Mutating a nanobody against a single-stranded DNA-binding protein

The target is a single-stranded DNA-binding protein from Morganellaceae, possibly one domain of it: MNKLEMRKAKSIRITTSGTVIKAPERVKTATGKVMATMTIQAESDKRSPYPLKMVAFDINALELMTCQKGNKVTATGRYEWFNGYQLTGAQIVAG

The starting nanobody, numbered sequentially along its chain, was: EVQLVESGGGVVQPGGSLRLSCVASRITFGIYFMAWYRQTPGNQRDWLATIFPDGSTKYADSVKGRFTVSRDNAKNTVYLQMNSLRPEDTALYYCRDMISGYWGQGTLVTVSS

Computed backbone of the complex, before any changes:
């Protein structure tokens, strides 16, 4: 494994918009760091709308917690597949 | 910066079991959001399992029911218990910190008679 692959994860970052379909849930860790999860029905130019789970940390998690089911939001983060689409390190950019 | 070291790889017969370990250091958020991947000679890294901060888990269909991800916060260690191993499970196995996106160096698993 080369040094670049060990230190620098390849990330695909996206910005997407959607309607909240599962309200935010806050999780506190043993280290005192805070995370939140939320699910939106993400809109796409290339496919029908789809569920997108979002995971956010620290101040971004607190911003996620201001959302409610039915709100339209725009968010950015790292796009991942965990047997379902996910946006990691999510940050709300419009609410 | 986070450092991840996988271990526990080796050679086993089909039907055998192995437990992989991933020890984390310099990890700011802890081992609360971790995943396991593998890479076969043909070069695509495949996602296998994720453990989320709330303790919930998700698995790829190819390993569901055979592999179990777990963590021990006191040891800063994530485990992958692999049961009913098959020759197609032969790969380099990595853990990944999903907060930072950084990878470990990998540990080799060979399933061969």
């Amino acid at each position: 494994m080369n040094k670049l692959e060990m230190r620098k994860a390849k990330s695909i970052r996206i910005t997407t918009s959607g309607t909240v379909i599962k309200a935010p849930e806050r999780v506190k860790t043993a280290t005192g760091k805070v995370m939140a999860t939320m699910t939106i029905q993400a809109e796409s130019d290339k496919r029908s709308p789809y569920p997108l789970k979002m995971v956010a940390f620290d101040i971004n998690a607190l911003e996620l917690m201001t959302c409610q089911k039915g709100n339209k939001v725009t968010a950015t983060g790292r796009y991942e597949w965990f047997n379902g689409y996910q946006l990691t390190g999510a940050q709300i950019v419009a609410g | 910066e986070v450092q991840l070291v996988e271990s526990g790889g080796g050679v086993v017969q089909p039907g055998g079991s192995l437990r992989l370990s991933c020890v984390a250091s310099r990890i700011t958020f802890g081992i609360y959001f971790m995943a396991w991947y593998r890479q076969t000679p043909g070069n695509q890294r495949d996602w296998l399992a994720t453990i989320f901060p709330d303790g919930s888990t998700k698995y790829a269909d190819s390993v569901k029911g055979r592999f179990t991800v777990s963590r021990d916060n006191a040891k800063n260690t994530v485990y992958l218990q692999m049961n009913s191993l098959r020759p197609e499970d032969t790969a380099l196995y990595y853990c990944r910190d999903m907060i930072s996106g950084y990878w470990g160096q990998g540990t080799l698993v060979t399933v061969s008679s």

All structures and effects on binding described here were computed by a model, and none was measured.

Round 1 tested P53Y in the nanobody's CDR2, where the proline rested against target M35. The variant was a poorer predicted binder than the starting design, and the model could not place it with confidence. Tyrosine may have been too large for the site, or the loop may have needed proline's rigidity.

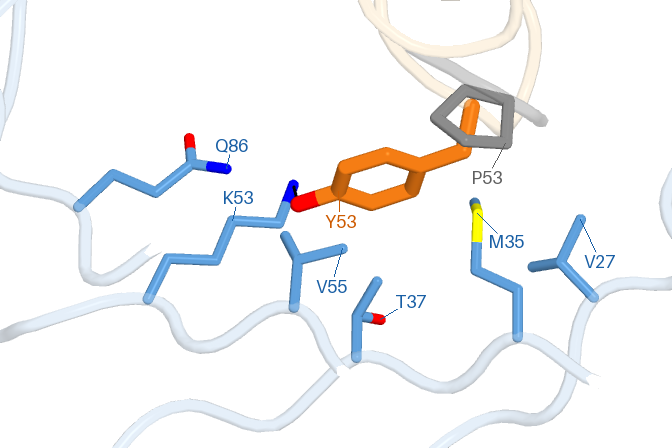
P53Y near target V27, M35, K53 and V55, with the old side chain in gray, the new one in orange and target residues in blue. Each close-up shows one of several predicted models, with close polar atoms joined by dashes; some don't hold up in repeat predictions, and the text doesn't count them.

Round 2 made F52N, replacing a CDR2 ring that lay against target F82 and Q86. It came out behind in the prediction, with no reliable binding geometry. A small, polar asparagine probably could not reproduce the contact between two aromatic rings.

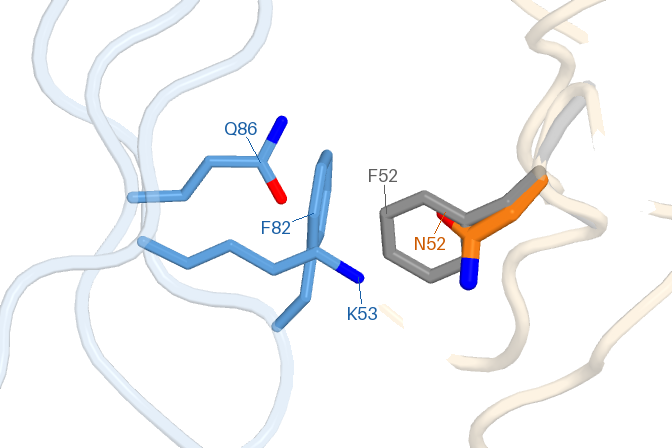
F52N, laid onto the starting design's pose, with target K53, F82 and Q86.

Round 3 combined F29S/M98L. In CDR1, F29 touched target K33, F57 and D58, while M98 in CDR3 contacted target E80 and F82 and hydrogen-bonded through its backbone to target R78. The pair was expected to be a weaker binder, and its placement was uncertain. Either the loss of a ring or the branching of leucine could have been responsible.

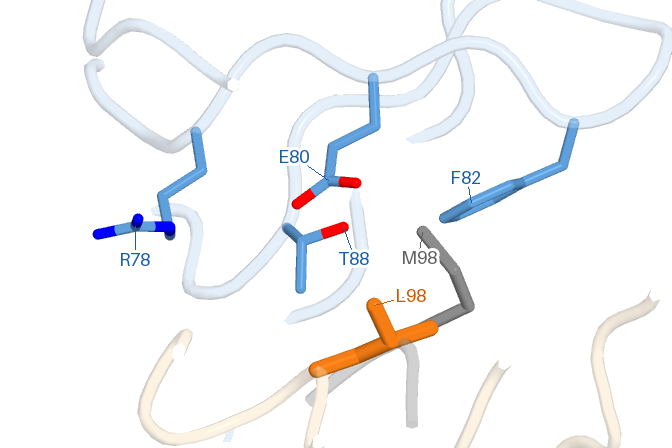
M98L with target R78, E80, F82 and T88.

Round 4 tried D54M/Y59S in CDR2. D54 only grazed target V27, and the backbone of Y59 hydrogen-bonded to target N83. The modelled interface deteriorated, and no dependable arrangement emerged. Serine can make the same backbone bond, so the contacts do not explain the result.

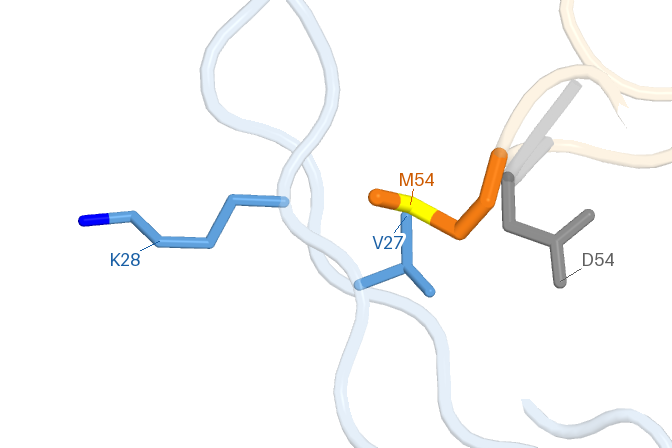
D54M, laid onto the starting design's pose, with target V27 and K28.

In round 5, D54L/R96L changed the same aspartate along with a CDR3 arginine that formed a salt bridge with target E80 and sat near the like charge of target R78. This was a poorer predicted binder, with no convincing pose. Losing the salt bridge may have outweighed any relief from repulsion, although D54L could also have contributed.

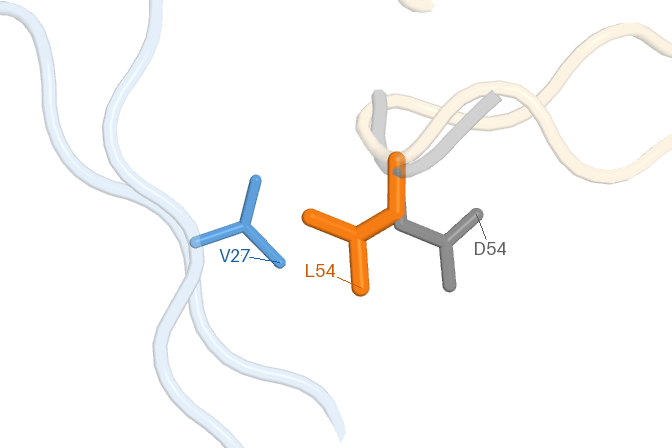
D54L, laid onto the starting design's pose, beside target V27.

Round 6 paired F52I/G101I, altering the ring beside target F82 and Q86 and a CDR3 glycine that brushed target A9 and R78. The variant fell behind in the prediction and could not be positioned reliably. Together with round 2, this suggested that position 52 needed more than hydrophobicity, though G101I clouded the comparison.

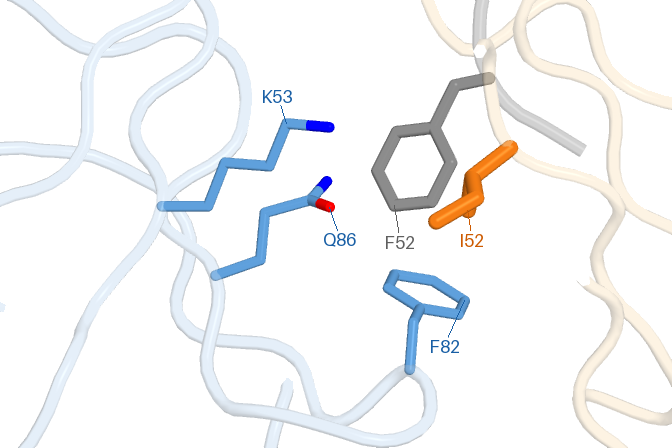
F52I with target K53, F82 and Q86.

Round 7 introduced F29H/K58R. F29 lay against target K33, F57 and D58, and K58 in CDR2 against target F82. The modelled interface improved greatly, and this variant became the current lead. H29 kept only the contact with target K33. R58 stayed against target F82 and added a hydrogen bond to the backbone of target G84, while the nanobody's P53 gained contact with target V55. Arginine's flat, hydrogen-bonding tip plausibly suited this aromatic loop, and histidine the charged surroundings of position 29, but neither mutation was tested alone.

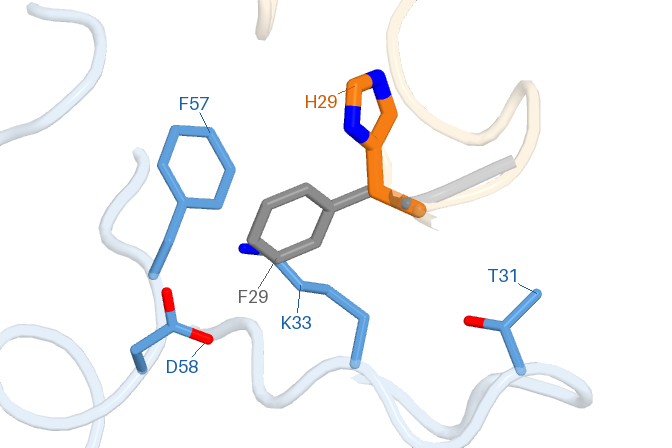
F29H with target T31, K33, F57 and D58.

Round 8 applied G30Y/R96W to the new lead. G30 in CDR1 made only marginal contact with target T31, while R96 touched target A9 and bridged to target E80. The variant came out far behind in the prediction, without a trustworthy pose. Tryptophan could not form the salt bridge, but replacing the glycine might have been just as costly.

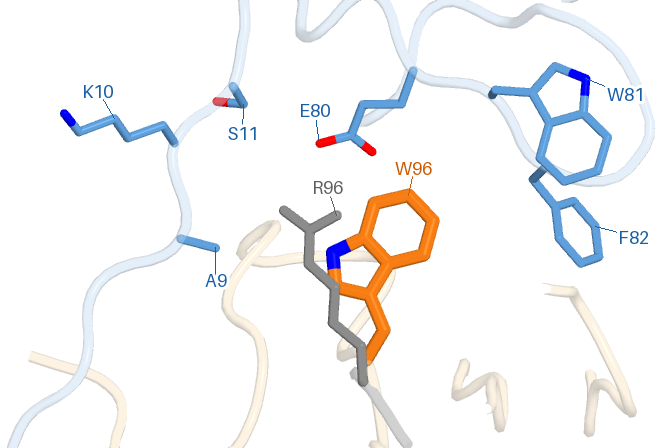
R96W with target A9, S11, E80 and F82.

Round 9 changed that glycine near target T31 on its own, with G30S. The result was expected to be a much weaker binder, and its position on the target was unresolved. Since even a small side chain had this effect, CDR1 may have required a backbone shape that glycine adopts most easily.

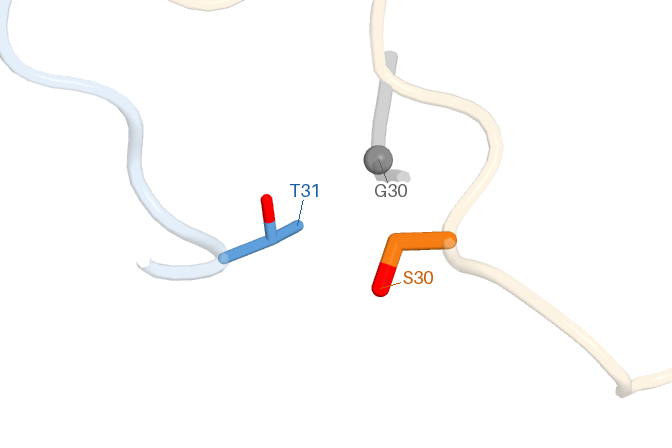
G30S beside target T31.

Round 10 tested G30L/Y59R, at the same glycine and at the tyrosine whose backbone bonded to target N83. The modelled interface deteriorated sharply, leaving no credible geometry. Loss of the glycine could have been enough to account for this, so little was learned about Y59R.

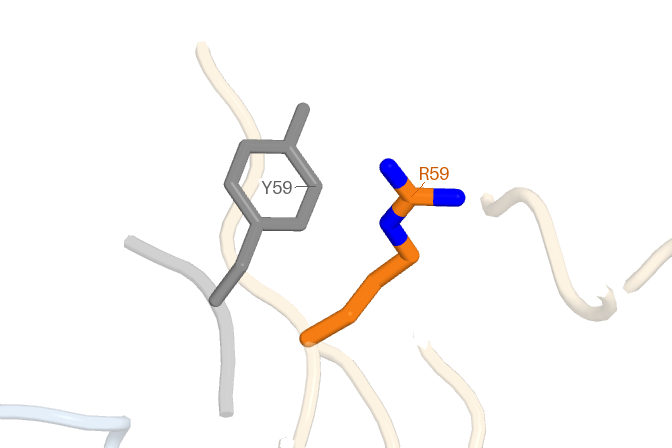
Y59R, with no target residue close enough to be drawn.

Round 11 made Y32H/P53Y. In CDR1, Y32 contacted target T29 and M35 and hydrogen-bonded to the backbone of target A30, while P53 nestled against target V27, M35 and V55. This was a far poorer predicted binder that the model could not seat with certainty. P53Y had already fared badly alone, and histidine may also have been too short to stand in for tyrosine.

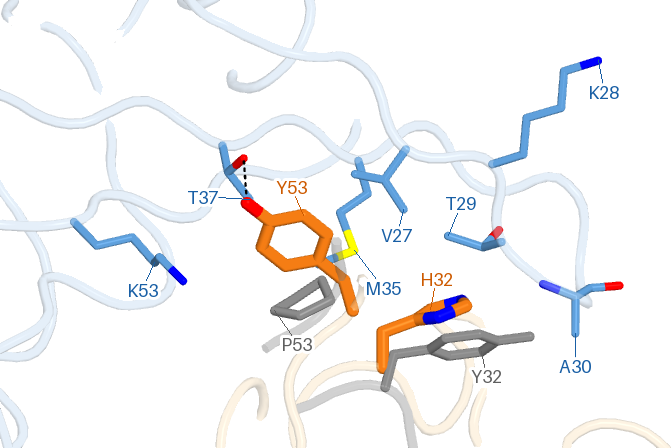
Y32H/P53Y with target V27, T29, A30 and M35.

Round 12 tried T28I, at a CDR1 threonine that scarcely reached target T31. The prediction put it far behind the current lead and offered no firm pose. So faint a contact does not explain the loss, which might have come from a change in loop shape.

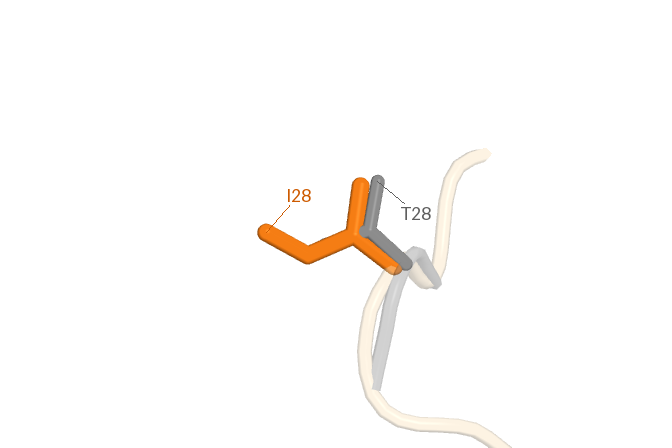
T28I, laid onto the current lead's pose, with no target residue close enough to be drawn.

Round 13 made Y32V, replacing the tyrosine that met target T29, A30 and M35. The variant was expected to be a much weaker binder. V32 only skimmed those residues and target T31, and the hydrogen bond was gone. Elsewhere, the nanobody's F52 lost target K53, and its P53 lost target V27 and V55. New hydrogen bonds from R58 to the target F82 backbone and from R96 to target S11, plus contact between I99 and target K33, did not compensate. Tyrosine's length and hydroxyl probably helped hold the neighbouring CDR2 in place as well.

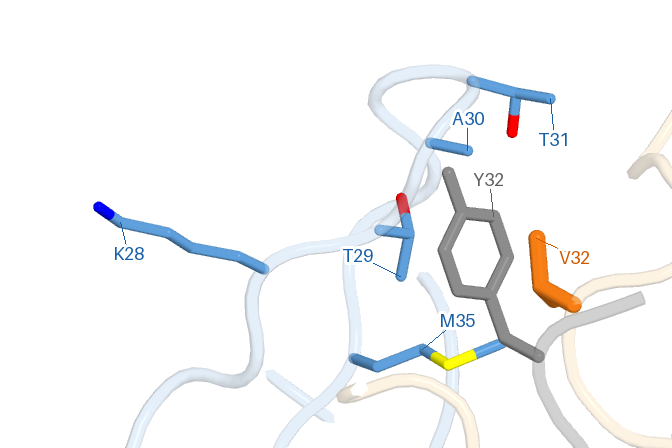
Y32V with target T29, A30, T31 and M35.

In round 14, F33N replaced a CDR1 ring lying against target V55, F82 and T88. The modelled interface deteriorated severely, and the binding mode was left in doubt. Asparagine likely left this largely nonpolar patch poorly covered.

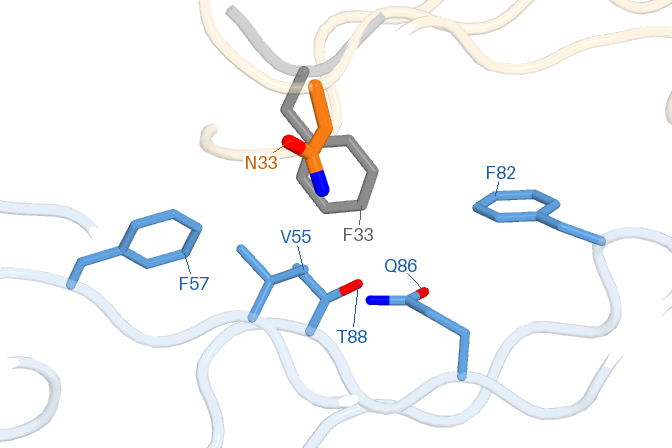
F33N, laid onto the current lead's pose, with target V55, F57, F82 and T88.

Round 15 tested I99T in CDR3, where isoleucine leaned on target M35 and F57. It was a far poorer predicted binder, with no secure placement. The smaller threonine presumably offered these hydrophobic residues too little surface.

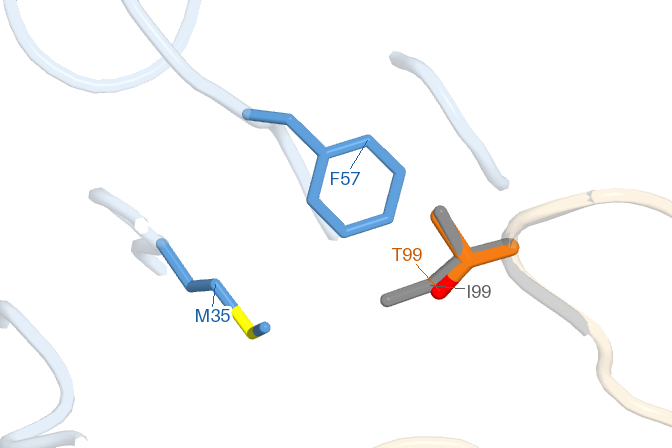
I99T, laid onto the current lead's pose, with target M35 and F57.

Round 16 made T50L, at a CDR2 threonine that sat against target F82. It came out far behind in the prediction and yielded no dependable complex. Leucine may have crowded a ring already surrounded by nanobody side chains.

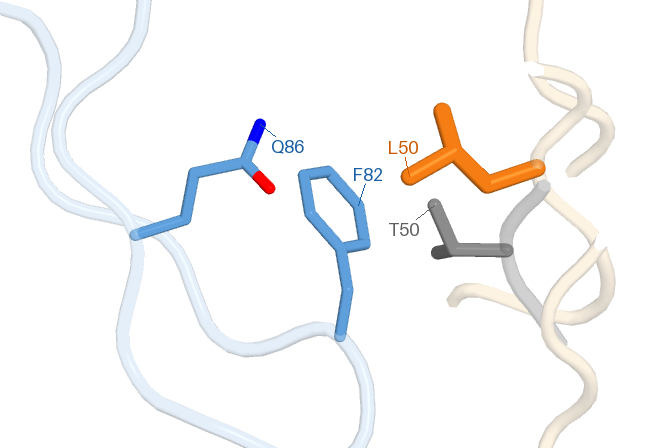
T50L with target F82 and Q86.

Round 17 tried I99Y, again at the isoleucine beside target M35 and F57. The variant was a better predicted binder and became the current lead. Y99 kept both contacts, reached target D58 and hydrogen-bonded to it, and made a backbone hydrogen bond to target R78. Tyrosine seemed to supply the bulk that threonine lacked, along with a polar tip for the aspartate. The nanobody's R58 lost its bond to target G84, suggesting that this bond was dispensable.

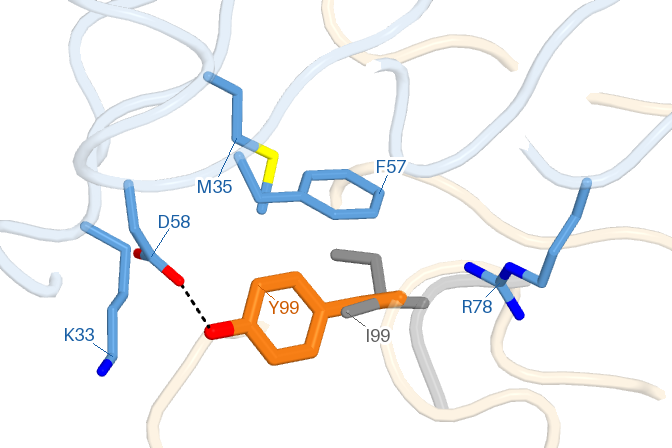
I99Y with target M35, F57, D58 and R78.

Round 18 introduced G101N, where glycine lay loosely near target R7, K8, A9 and R78. The modelled interface improved, and the mutation was carried into the current lead. N101 settled against target A9 and R78 and hydrogen-bonded to target S11, R78 and the A9 backbone, with its own main chain also pairing with that of A9. The nanobody's R96 gained contact with target A9 and its M98 with target T88, while Y99 lost target M35. An amide both donates and accepts hydrogen bonds, which probably suited this polar site in a way that the isoleucine of round 6 could not.

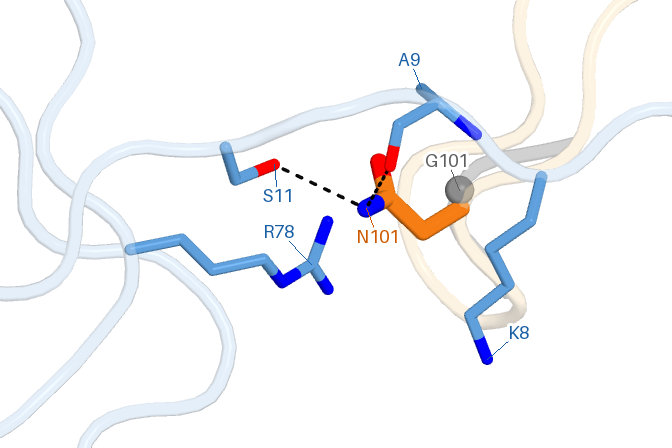
G101N with target K8, A9, S11 and R78.

Round 19 combined S56Q/N101M. S56 in CDR2 was at the fringe of target K53, and N101 bonded to target A9, S11 and R78. The pair was expected to be a much weaker binder, and its orientation was uncertain. Methionine could not replace the amide's hydrogen bonds, a likely cause, although S56Q was not tested separately.

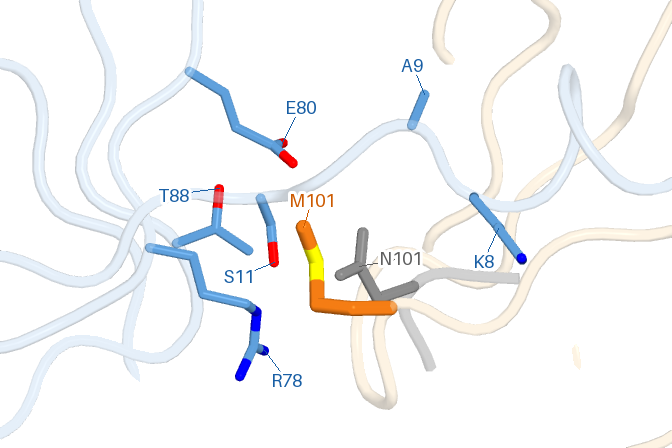
N101M with target A9, S11, R78 and E80.

The best design was the lead from round 18, carrying F29H/K58R/I99Y/G101N. It had a confidently modelled interface and was a far better predicted binder than the starting nanobody. Its sequence was: EVQLVESGGGVVQPGGSLRLSCVASRITHGIYFMAWYRQTPGNQRDWLATIFPDGSTRYADSVKGRFTVSRDNAKNTVYLQMNSLRPEDTALYYCRDMYSNYWGQGTLVTVSS

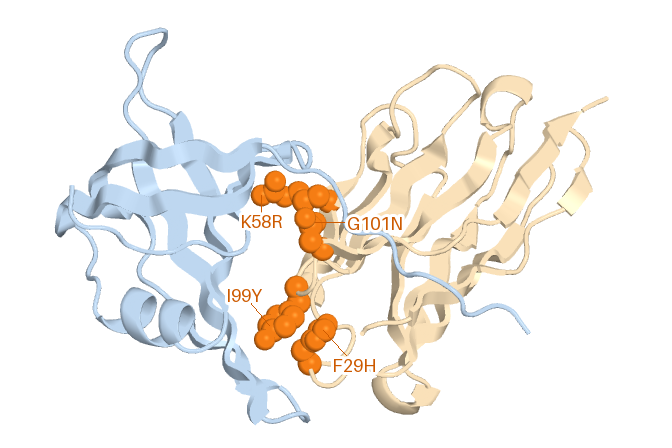
The whole final complex, with the target in pale blue, the nanobody in pale orange and the side chains that differ from the start as orange spheres.

Against this target, the predictions favor a close fit around target F82, with aromatic rings at nanobody positions 33 and 52 and a small threonine at 50, in the company of W47, R58 and M98. They favor a compact proline at 53 against target V27, M35 and V55, and a tyrosine at 32 that reaches the target A30 backbone. In CDR3, they favor a large side chain with a polar tip at 99 for target F57 and D58, and an amide at 101 for target A9, S11 and R78. Arginine at 96, opposite target E80, appears worth keeping, though it was only changed alongside other residues. Likewise, H29 and R58 are supported only as a pair.

The predictions argue against shrinking the side chains at nanobody positions 32, 33, 52 and 99, adding bulk at 50 or 53, and probably placing hydrophobic residues at 96 or 101. They also favor leaving the nanobody's T28 and G30 alone, because touching the target only lightly did not make a position safe to mutate.